Mutants of a minibinder against an Atopomonas exoribonuclease-like protein

The target was the 3'-5' exoribonuclease Rv2179c-like domain-containing protein from Atopomonas.

Target sequence, possibly a single domain: MALVFIDTEFTALADDARLISLALVGEGGAPVFYVEVNDHWDETQCSEFVREVVLPQLNMAEDGMGLAEAALALRCFIEALGEHVEIASDAPGWDGAMLEQLFSASGVPWPGRLQRKLRNVGHLRDHLPDSLFPHHALDDAKQLARAWAAL

Starting binder sequence: QLEDILDDFRVIFRYASRANFGDNEEVWNAVKYIFRRHGYSEEDYDEFVEEAEDQKDRGGTRSDFERAFEEFVEER

Backbone model:
């Protein structure tokens, strides 16, 4: 079983939130998956916080791709791990909803090796300052992986 | 599943503006969504809102709000 750490950024804290970015970071800090979705949301859907904090950290020229392309890339990343995969999250309801949105809205099948239930690792945040988590999916997922390794 | 709902709730305060929690529509919409996602009824949400408005009227902190939420879900 491979353990990977997820984080997502999305337009707002709402049931109609749209995925902006997603990262997976393997146990031990590698391998790494990161995408920014460029065809699924627009700035008018974003909360003030997201526009002021999340969006300025994006680099769409480097990491941008469409939702369907992102789903296929994530599927390939999962399959390349070569074993059954469990995802760990510090917010399983939010990250789980965004992960499900990625596959359901794109029409790409959920990977057979990917366990549907996310492992809750929210306890990793209990003694860490919020400043270690800048609201960038890749940086935040790496910090979870780092915190896990320090146990 | 108590840990799952509590961690989802804590995300709200990582994303919320620094405005007064009790007056922030985004915070309340997120709380309603979390209740629905974890199998709570709209009546459960309405009851929590009523309890939490006492906290709002007294100028409650993030910690007060989080504790009220934790106590509410533990009772159910």

All structures and effects on binding here were a model's predictions, presumably reasonable guesses, and none was measured.

1. With p.Glu26Pro, in the binder's second helix, predicted binding stayed about where it was. Glu26 had hydrogen-bonded to the backbone of target Leu13, whereas proline, which has no polar side chain, only grazed that residue. The bond therefore seemed dispensable. The starting design remained the parent sequence.

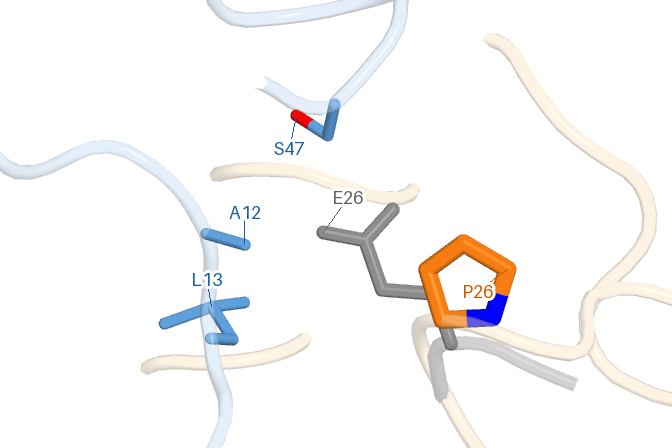
The p.Glu26Pro change near target Leu13 and Ser47, with the old side chain gray, the new one orange and target residues blue. These views use one predicted model apiece and draw its polar contacts as dashes; the text goes by what most predictions agree on, which may be fewer bonds.

2. The change p.Asp7Glu in the first helix, when compared with the parent sequence, produced roughly equivalent predicted binding. Asp7 had made a hydrogen bond to target Asn120. Glutamate, with the same charge and one more methylene, instead lay against target Asn120 and Gly122. Trading the bond for packing apparently came out even, and the change was not kept.

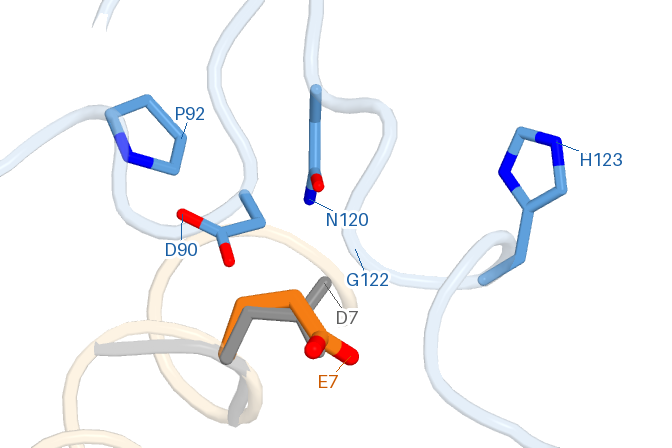
The p.Asp7Glu change with target Asp90, Asn120 and Gly122.

3. The mutant carrying p.Arg14Trp and p.Arg37Thr was predicted to bind less tightly than the parent sequence. In the first helix, Arg14 had formed a salt bridge with target Asp90 and a backbone hydrogen bond to His135, while lying against the like-charged Arg125. In the second, Arg37 had bonded to the backbone of target Gly93. Tryptophan cannot form a salt bridge and threonine has little reach, but the mutant could not be placed reliably and neither change could be singled out. Both were dropped.

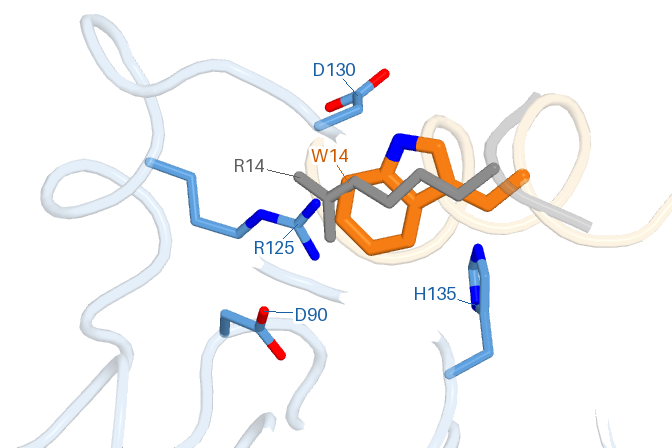
The p.Arg14Trp change among target Asp90, Arg125 and His135.

4. Predicted binding went down with p.Ala30Leu, which was discarded. Ala30, in the second helix, had rested its methyl group on target Leu13. The model settled on no dependable arrangement for the leucine mutant, so crowding is only an inference, but the helix may have sat too close to the target to admit a larger side chain.

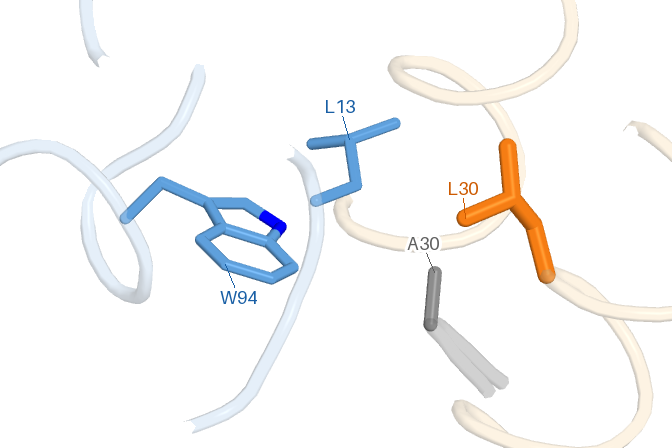
The p.Ala30Leu change beside target Leu13 and Trp94.

5. Together, p.Tyr15Phe and p.Glu26Tyr produced looser predicted binding than the parent sequence, and neither was retained. Tyr15, in the first helix, had hydrogen-bonded to target Glu9 and packed against Leu13, Phe49 and His135. Phenylalanine keeps the ring but lacks the hydroxyl, while tyrosine at 26 put bulk where glutamate had bonded to the target's Leu13 backbone. With the mutant's placement uncertain, either could have been responsible.

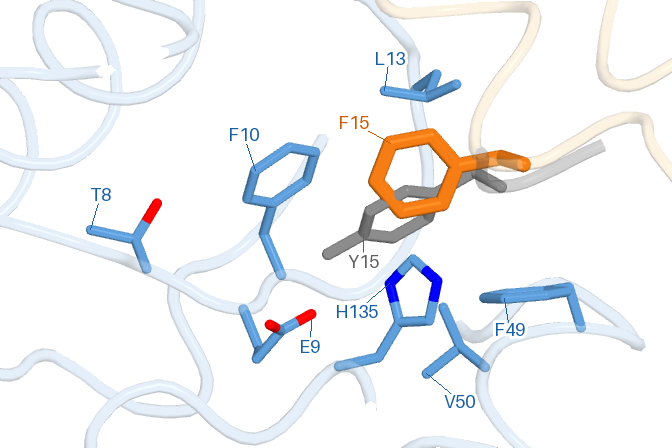
The p.Tyr15Phe change with target Glu9, Phe10, Leu13 and Phe49.

6. The complex with the p.Asp4Ser and p.Ala30Leu mutant was modelled as less tight than that of the parent sequence, and the pair was set aside. Asp4, early in the first helix, had only brushed target Asn120, and no trustworthy structure showed what serine did there. Leucine at 30 had already lowered predicted binding alone, perhaps by crowding target Leu13, and serine did not rescue it.

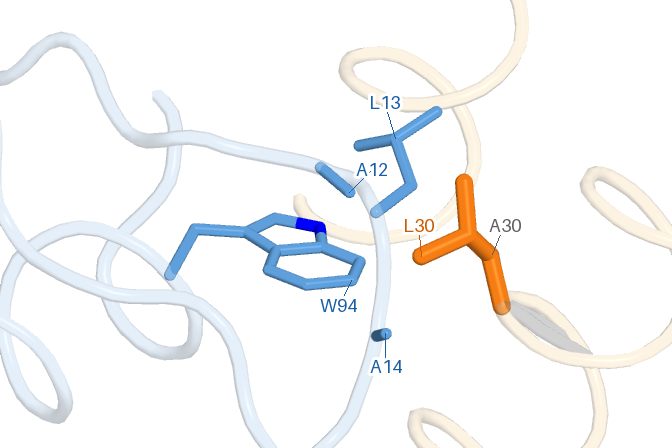
The p.Ala30Leu change near target Leu13 and Trp94, with the mutant superimposed on the parent's pose.

7. With p.Asp4Gln and p.Ala30Val, predicted binding fell, and the parent sequence stood. The mutant's contacts could not be established. Valine is smaller than leucine but branches right beside the backbone, so it too may have been excessive against target Leu13. That reading fitted all the substitutions of Ala30, although a cost from removing the binder's charge near target Asn120 could not be excluded.

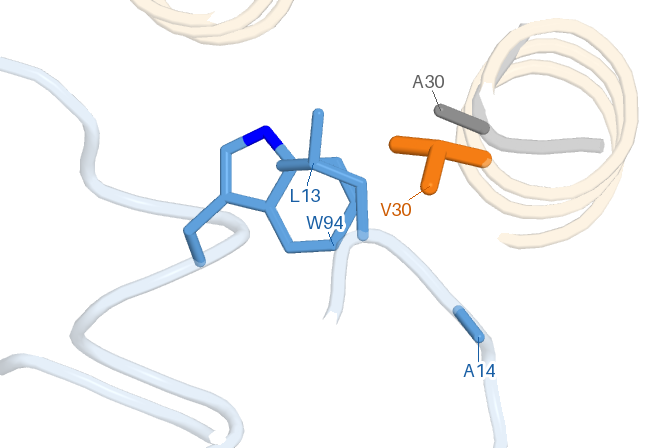
The p.Ala30Val change near target Leu13, Ala14 and Trp94, with the mutant overlaid on the parent's pose.

8. In the first helix, p.Ile12Val gave about the same predicted binding as the parent sequence and was not carried forward. Ile12 had packed against target Leu13, whereas valine, one carbon smaller, made only glancing contact with target Leu13 and Trp94. Binder Arg14 also lost its salt bridge to target Asp90. Neither the closer packing nor that bridge appeared essential.

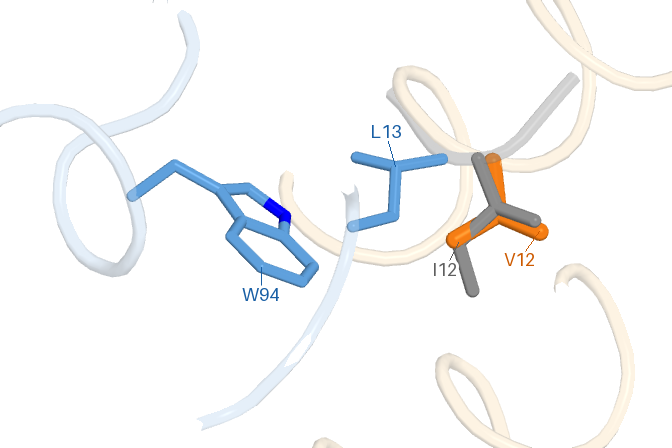
The p.Ile12Val change beside target Leu13 and Trp94.

9. The p.Tyr33Arg mutant was predicted to bind less tightly than the parent sequence and was rejected. From the second helix, Tyr33 had lain against target Asp15 and Trp94. Arginine might in principle have paired with the aspartate, but no convincing complex emerged. A long, flexible, charged side chain was perhaps a poor fit next to the tryptophan.

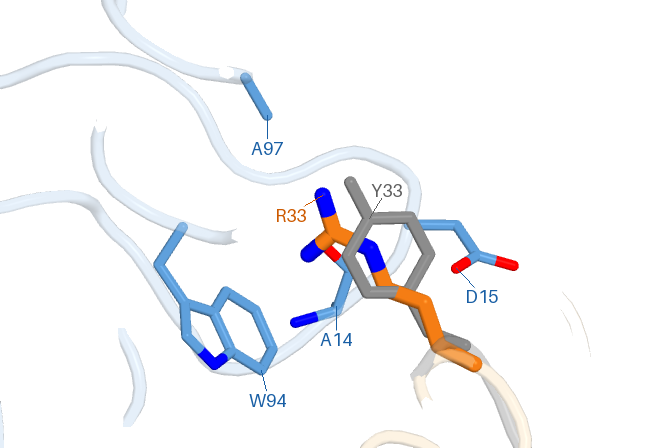
The p.Tyr33Arg change with target Ala14, Asp15 and Trp94.

10. Predicted binding dropped sharply with p.Asp8Gly and p.Ile12Asn, both in the first helix, and neither was kept. Asp8 had hydrogen-bonded to the backbone of target Gly93, and had both packed against Trp94 and made a backbone hydrogen bond to it. Glycine removes the side chain and tends to weaken helices, while asparagine put a polar group where Ile12 had met target Leu13. The mutant's position was unresolved, and both changes may have contributed.

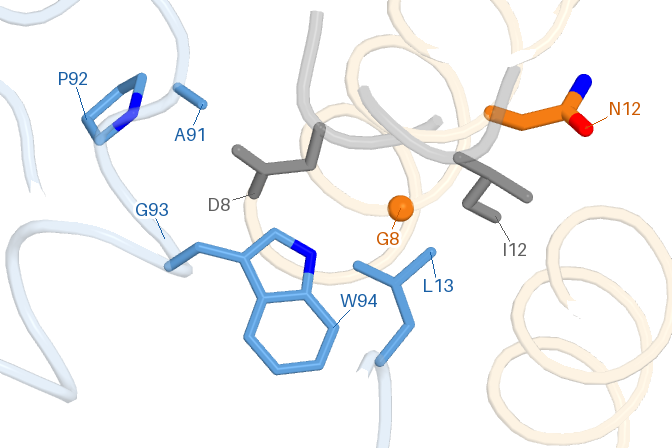
The p.Asp8Gly and p.Ile12Asn changes near target Leu13, Gly93 and Trp94.

11. Combining p.Tyr15Phe with p.Tyr33Gly produced much looser predicted binding than the parent sequence, which was retained. The pair removed both the hydroxyl that could bond to target Glu9 and the entire side chain that had covered target Asp15 and Trp94. The model could not place this mutant with any assurance. Both Phe15 mutants had fared poorly, but each carried another change, so the hydroxyl's importance remained an inference.

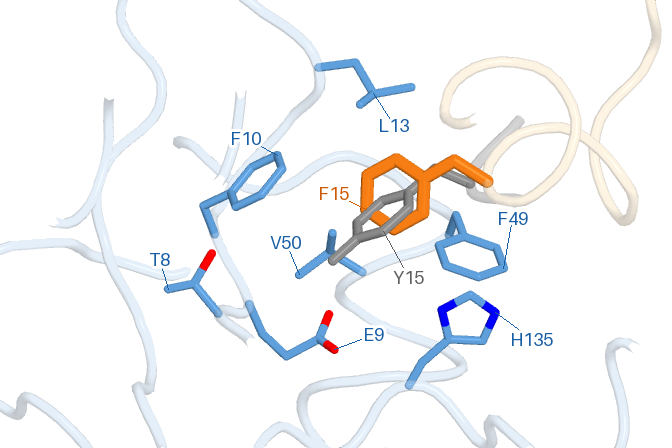
The p.Tyr15Phe change among target Glu9, Leu13, Phe49 and His135.

12. The p.Arg36Ile mutant was expected to bind about as tightly as the parent sequence and was not adopted. Arg36, in the second helix, had formed a salt bridge with target Asp15, while isoleucine made no consistent contact with the target. Salt bridges open to water often contribute little, which may have been the case here.

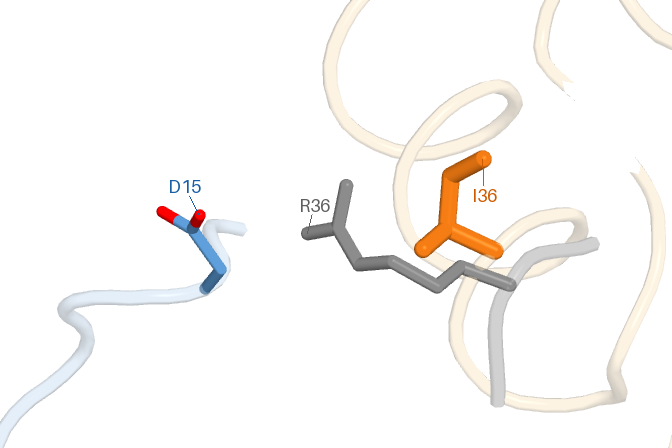
The p.Arg36Ile change opposite target Asp15.

13. With p.Tyr33Thr, predicted binding rose greatly, and this mutant became the parent sequence. Threonine kept the tyrosine's packing on target Asp15 and Trp94, added Ala14, and hydrogen-bonded to both the side chain and backbone of Asp15. Binder Glu26 now met target Ser47, and binder Arg37 traded its bond to target Gly93 for packing on Trp94. The site apparently suited a compact residue with a hydroxyl near the helix and a methyl for packing, which tyrosine, arginine and glycine could not supply.

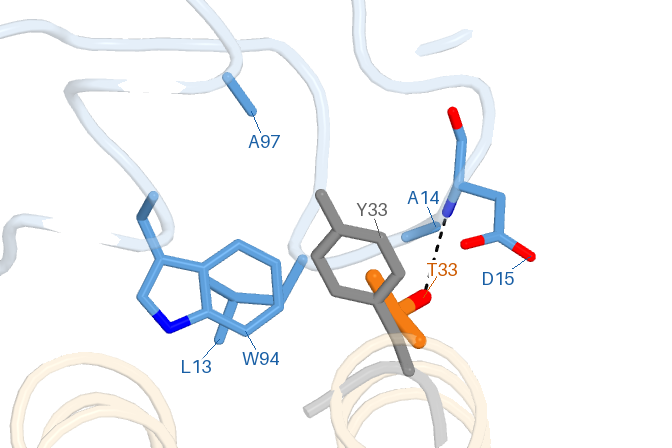
The p.Tyr33Thr change with target Ala14, Asp15 and Trp94.

14. In the first helix, p.Val11Phe produced tighter predicted binding than the parent sequence and was carried forward alongside Thr33. Valine had touched target Ala91 and Trp94, and the ring reached Phe10 and Leu13 as well, probably filling spare hydrophobic space. Binder Glu3 gained a backbone hydrogen bond to target Asn120, and binder Asp4 gained packing on target Pro92 and a salt bridge to Lys117. The improvement came despite binder Arg14 losing its bonds to target Asp90 and binder Tyr15 its packing on target His135.

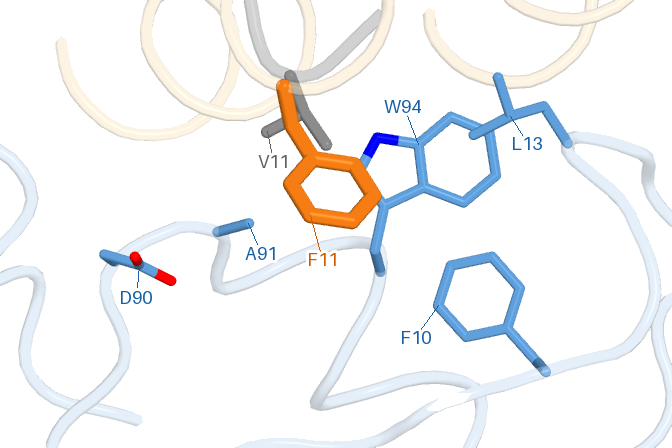
The p.Val11Phe change among target Phe10, Leu13, Ala91 and Trp94.

15. The complex with the p.Asp7Asn and p.Thr33Phe mutant was predicted to be far less tight than that of the parent sequence, and both changes were discarded. Asn7 bonded to the backbone of target Asp90 and merely packed on Asn120, its predecessor's hydrogen-bond partner. Phe33 still touched target Asp15 and Trp94 but lost Ala14 and the hydrogen bonding to Asp15. Binder Asp4 lost its contacts with target Pro92 and Lys117, and binder Arg14 its bond to target His135. Restoring a ring at 33 was the likelier cause, given the earlier comparison with tyrosine, though it was not isolated.

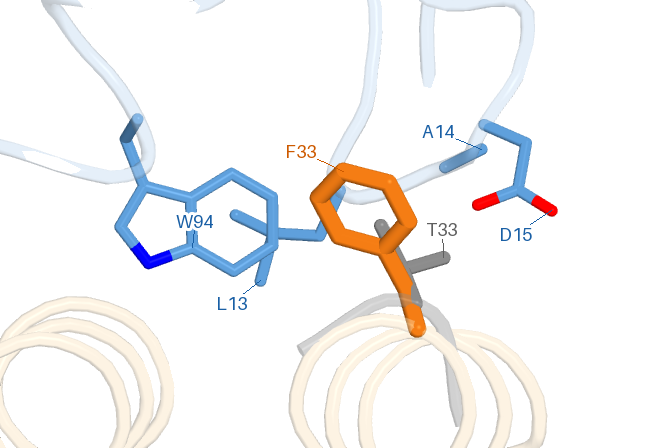
The p.Thr33Phe change beside target Ala14, Asp15 and Trp94.

16. Predicted binding fell steeply with p.Asp8Pro and p.Arg36Tyr, leaving the parent sequence in place. No reliable complex was obtained. Proline lacks an amide hydrogen and distorts helices, so it plausibly disrupted the hold of binder position 8 on target Gly93 and Trp94. Tyrosine could not keep Arg36's salt bridge to target Asp15. That bridge had seemed expendable with isoleucine, which pointed toward the proline without clearing the tyrosine.

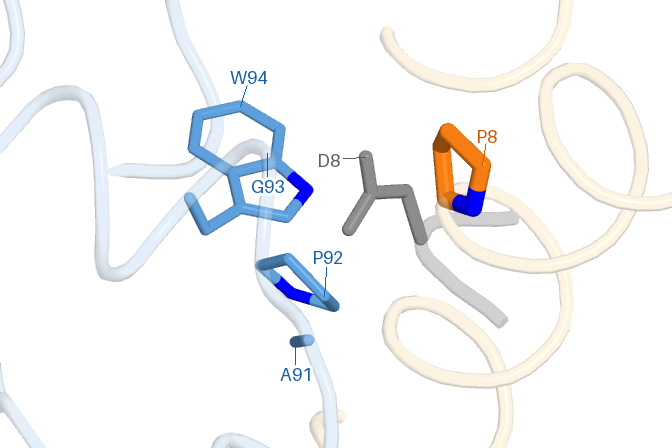
The p.Asp8Pro change near target Pro92, Gly93 and Trp94.

17. The change p.Ser17Leu, in the loop after the first helix, gave much looser predicted binding than the parent sequence and was not kept. Ser17 had hydrogen-bonded to the backbone of target Phe49, whereas leucine just skimmed target Asp130. Binder Tyr15 lost its bonds to target Glu9 and the Phe10 backbone, and binder Arg14 its bond to target His135. The bulky side chain seemed to have unseated this whole end of the helix.

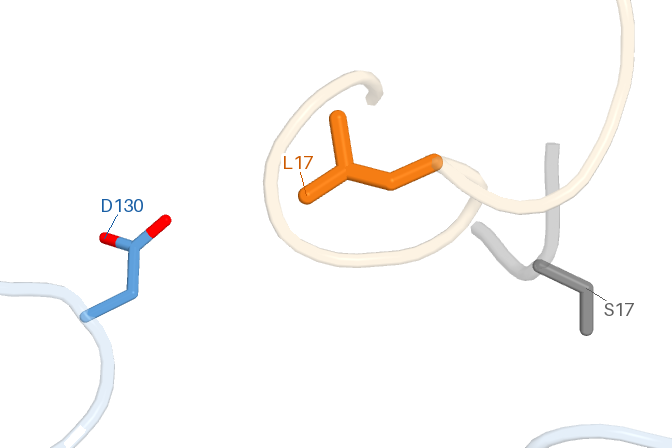
The p.Ser17Leu change near target Asp130, with the parent binder superimposed on the mutant's pose.

18. The mutant carrying p.Asp7Ser and p.Arg37Leu was predicted to bind more tightly and became the parent sequence. Ser7 kept the hydrogen bond to target Asn120 without a charge. Arg37 had by now bridged to target Asp15 and packed on Trp94 and Ala97, whereas leucine lay against Gly93 and Ala97, a small nonpolar surface. Binder Arg10 and Arg14 gained salt bridges to target Asp126 and Asp90 respectively, and binder Asp8 gained a bond to the target's Trp94 backbone. The credit could not be divided between the changes. Binder Ser17 lost its bond to target Phe49, suggesting that this bond alone had not explained the preceding result.

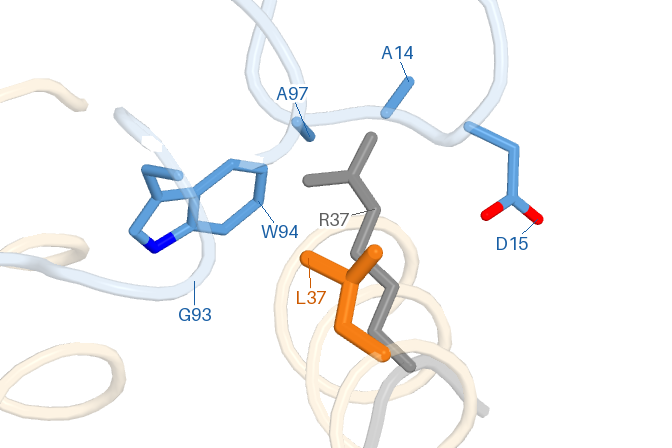
The p.Arg37Leu change with target Asp15, Gly93, Trp94 and Ala97.

This mutant was the best overall, combining p.Asp7Ser, p.Val11Phe, p.Tyr33Thr and p.Arg37Leu. Its interface was modelled confidently, and its predicted binding was far better than that of the starting design.

Final binder sequence: QLEDILSDFRFIFRYASRANFGDNEEVWNAVKTIFRLHGYSEEDYDEFVEEAEDQKDRGGTRSDFERAFEEFVEER

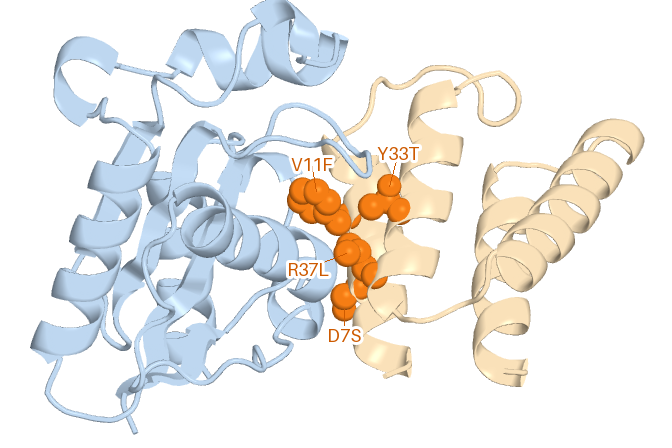
The whole final complex, with the target pale blue, the binder pale orange and the side chains that differ from the start as orange spheres.

The predictions favored a binder whose two helices closed around target Leu13 and Trp94. The clearest preferences were for an aromatic ring at binder position 11, reaching target Phe10, Leu13, Ala91 and Trp94, and for threonine at 33, bonding to target Asp15. They also favored a small alanine at 30, which finally made a backbone-to-backbone hydrogen bond with target Leu13, and a small serine in the loop at 17. Binder Ile34 packed on target Trp94 but was never varied.

On weaker evidence from paired changes, the predictions favored keeping binder Asp8 against target Gly93 and Trp94, Tyr15 with its hydroxyl toward target Glu9 and its ring among Phe10, Leu13, Phe49, Val50 and Val54, and Arg14 near target Asp90 and Asp126. Serine at 7 and leucine at 37 were favored as a pair. Binder positions 12, 26 and 36 each tolerated one substitution, and individual salt bridges came and went without reliably tracking the outcome. The predictions argued against added bulk at 17 or 30, a ring or arginine at 33 and, less certainly, glycine at 33 or glycine or proline at 8.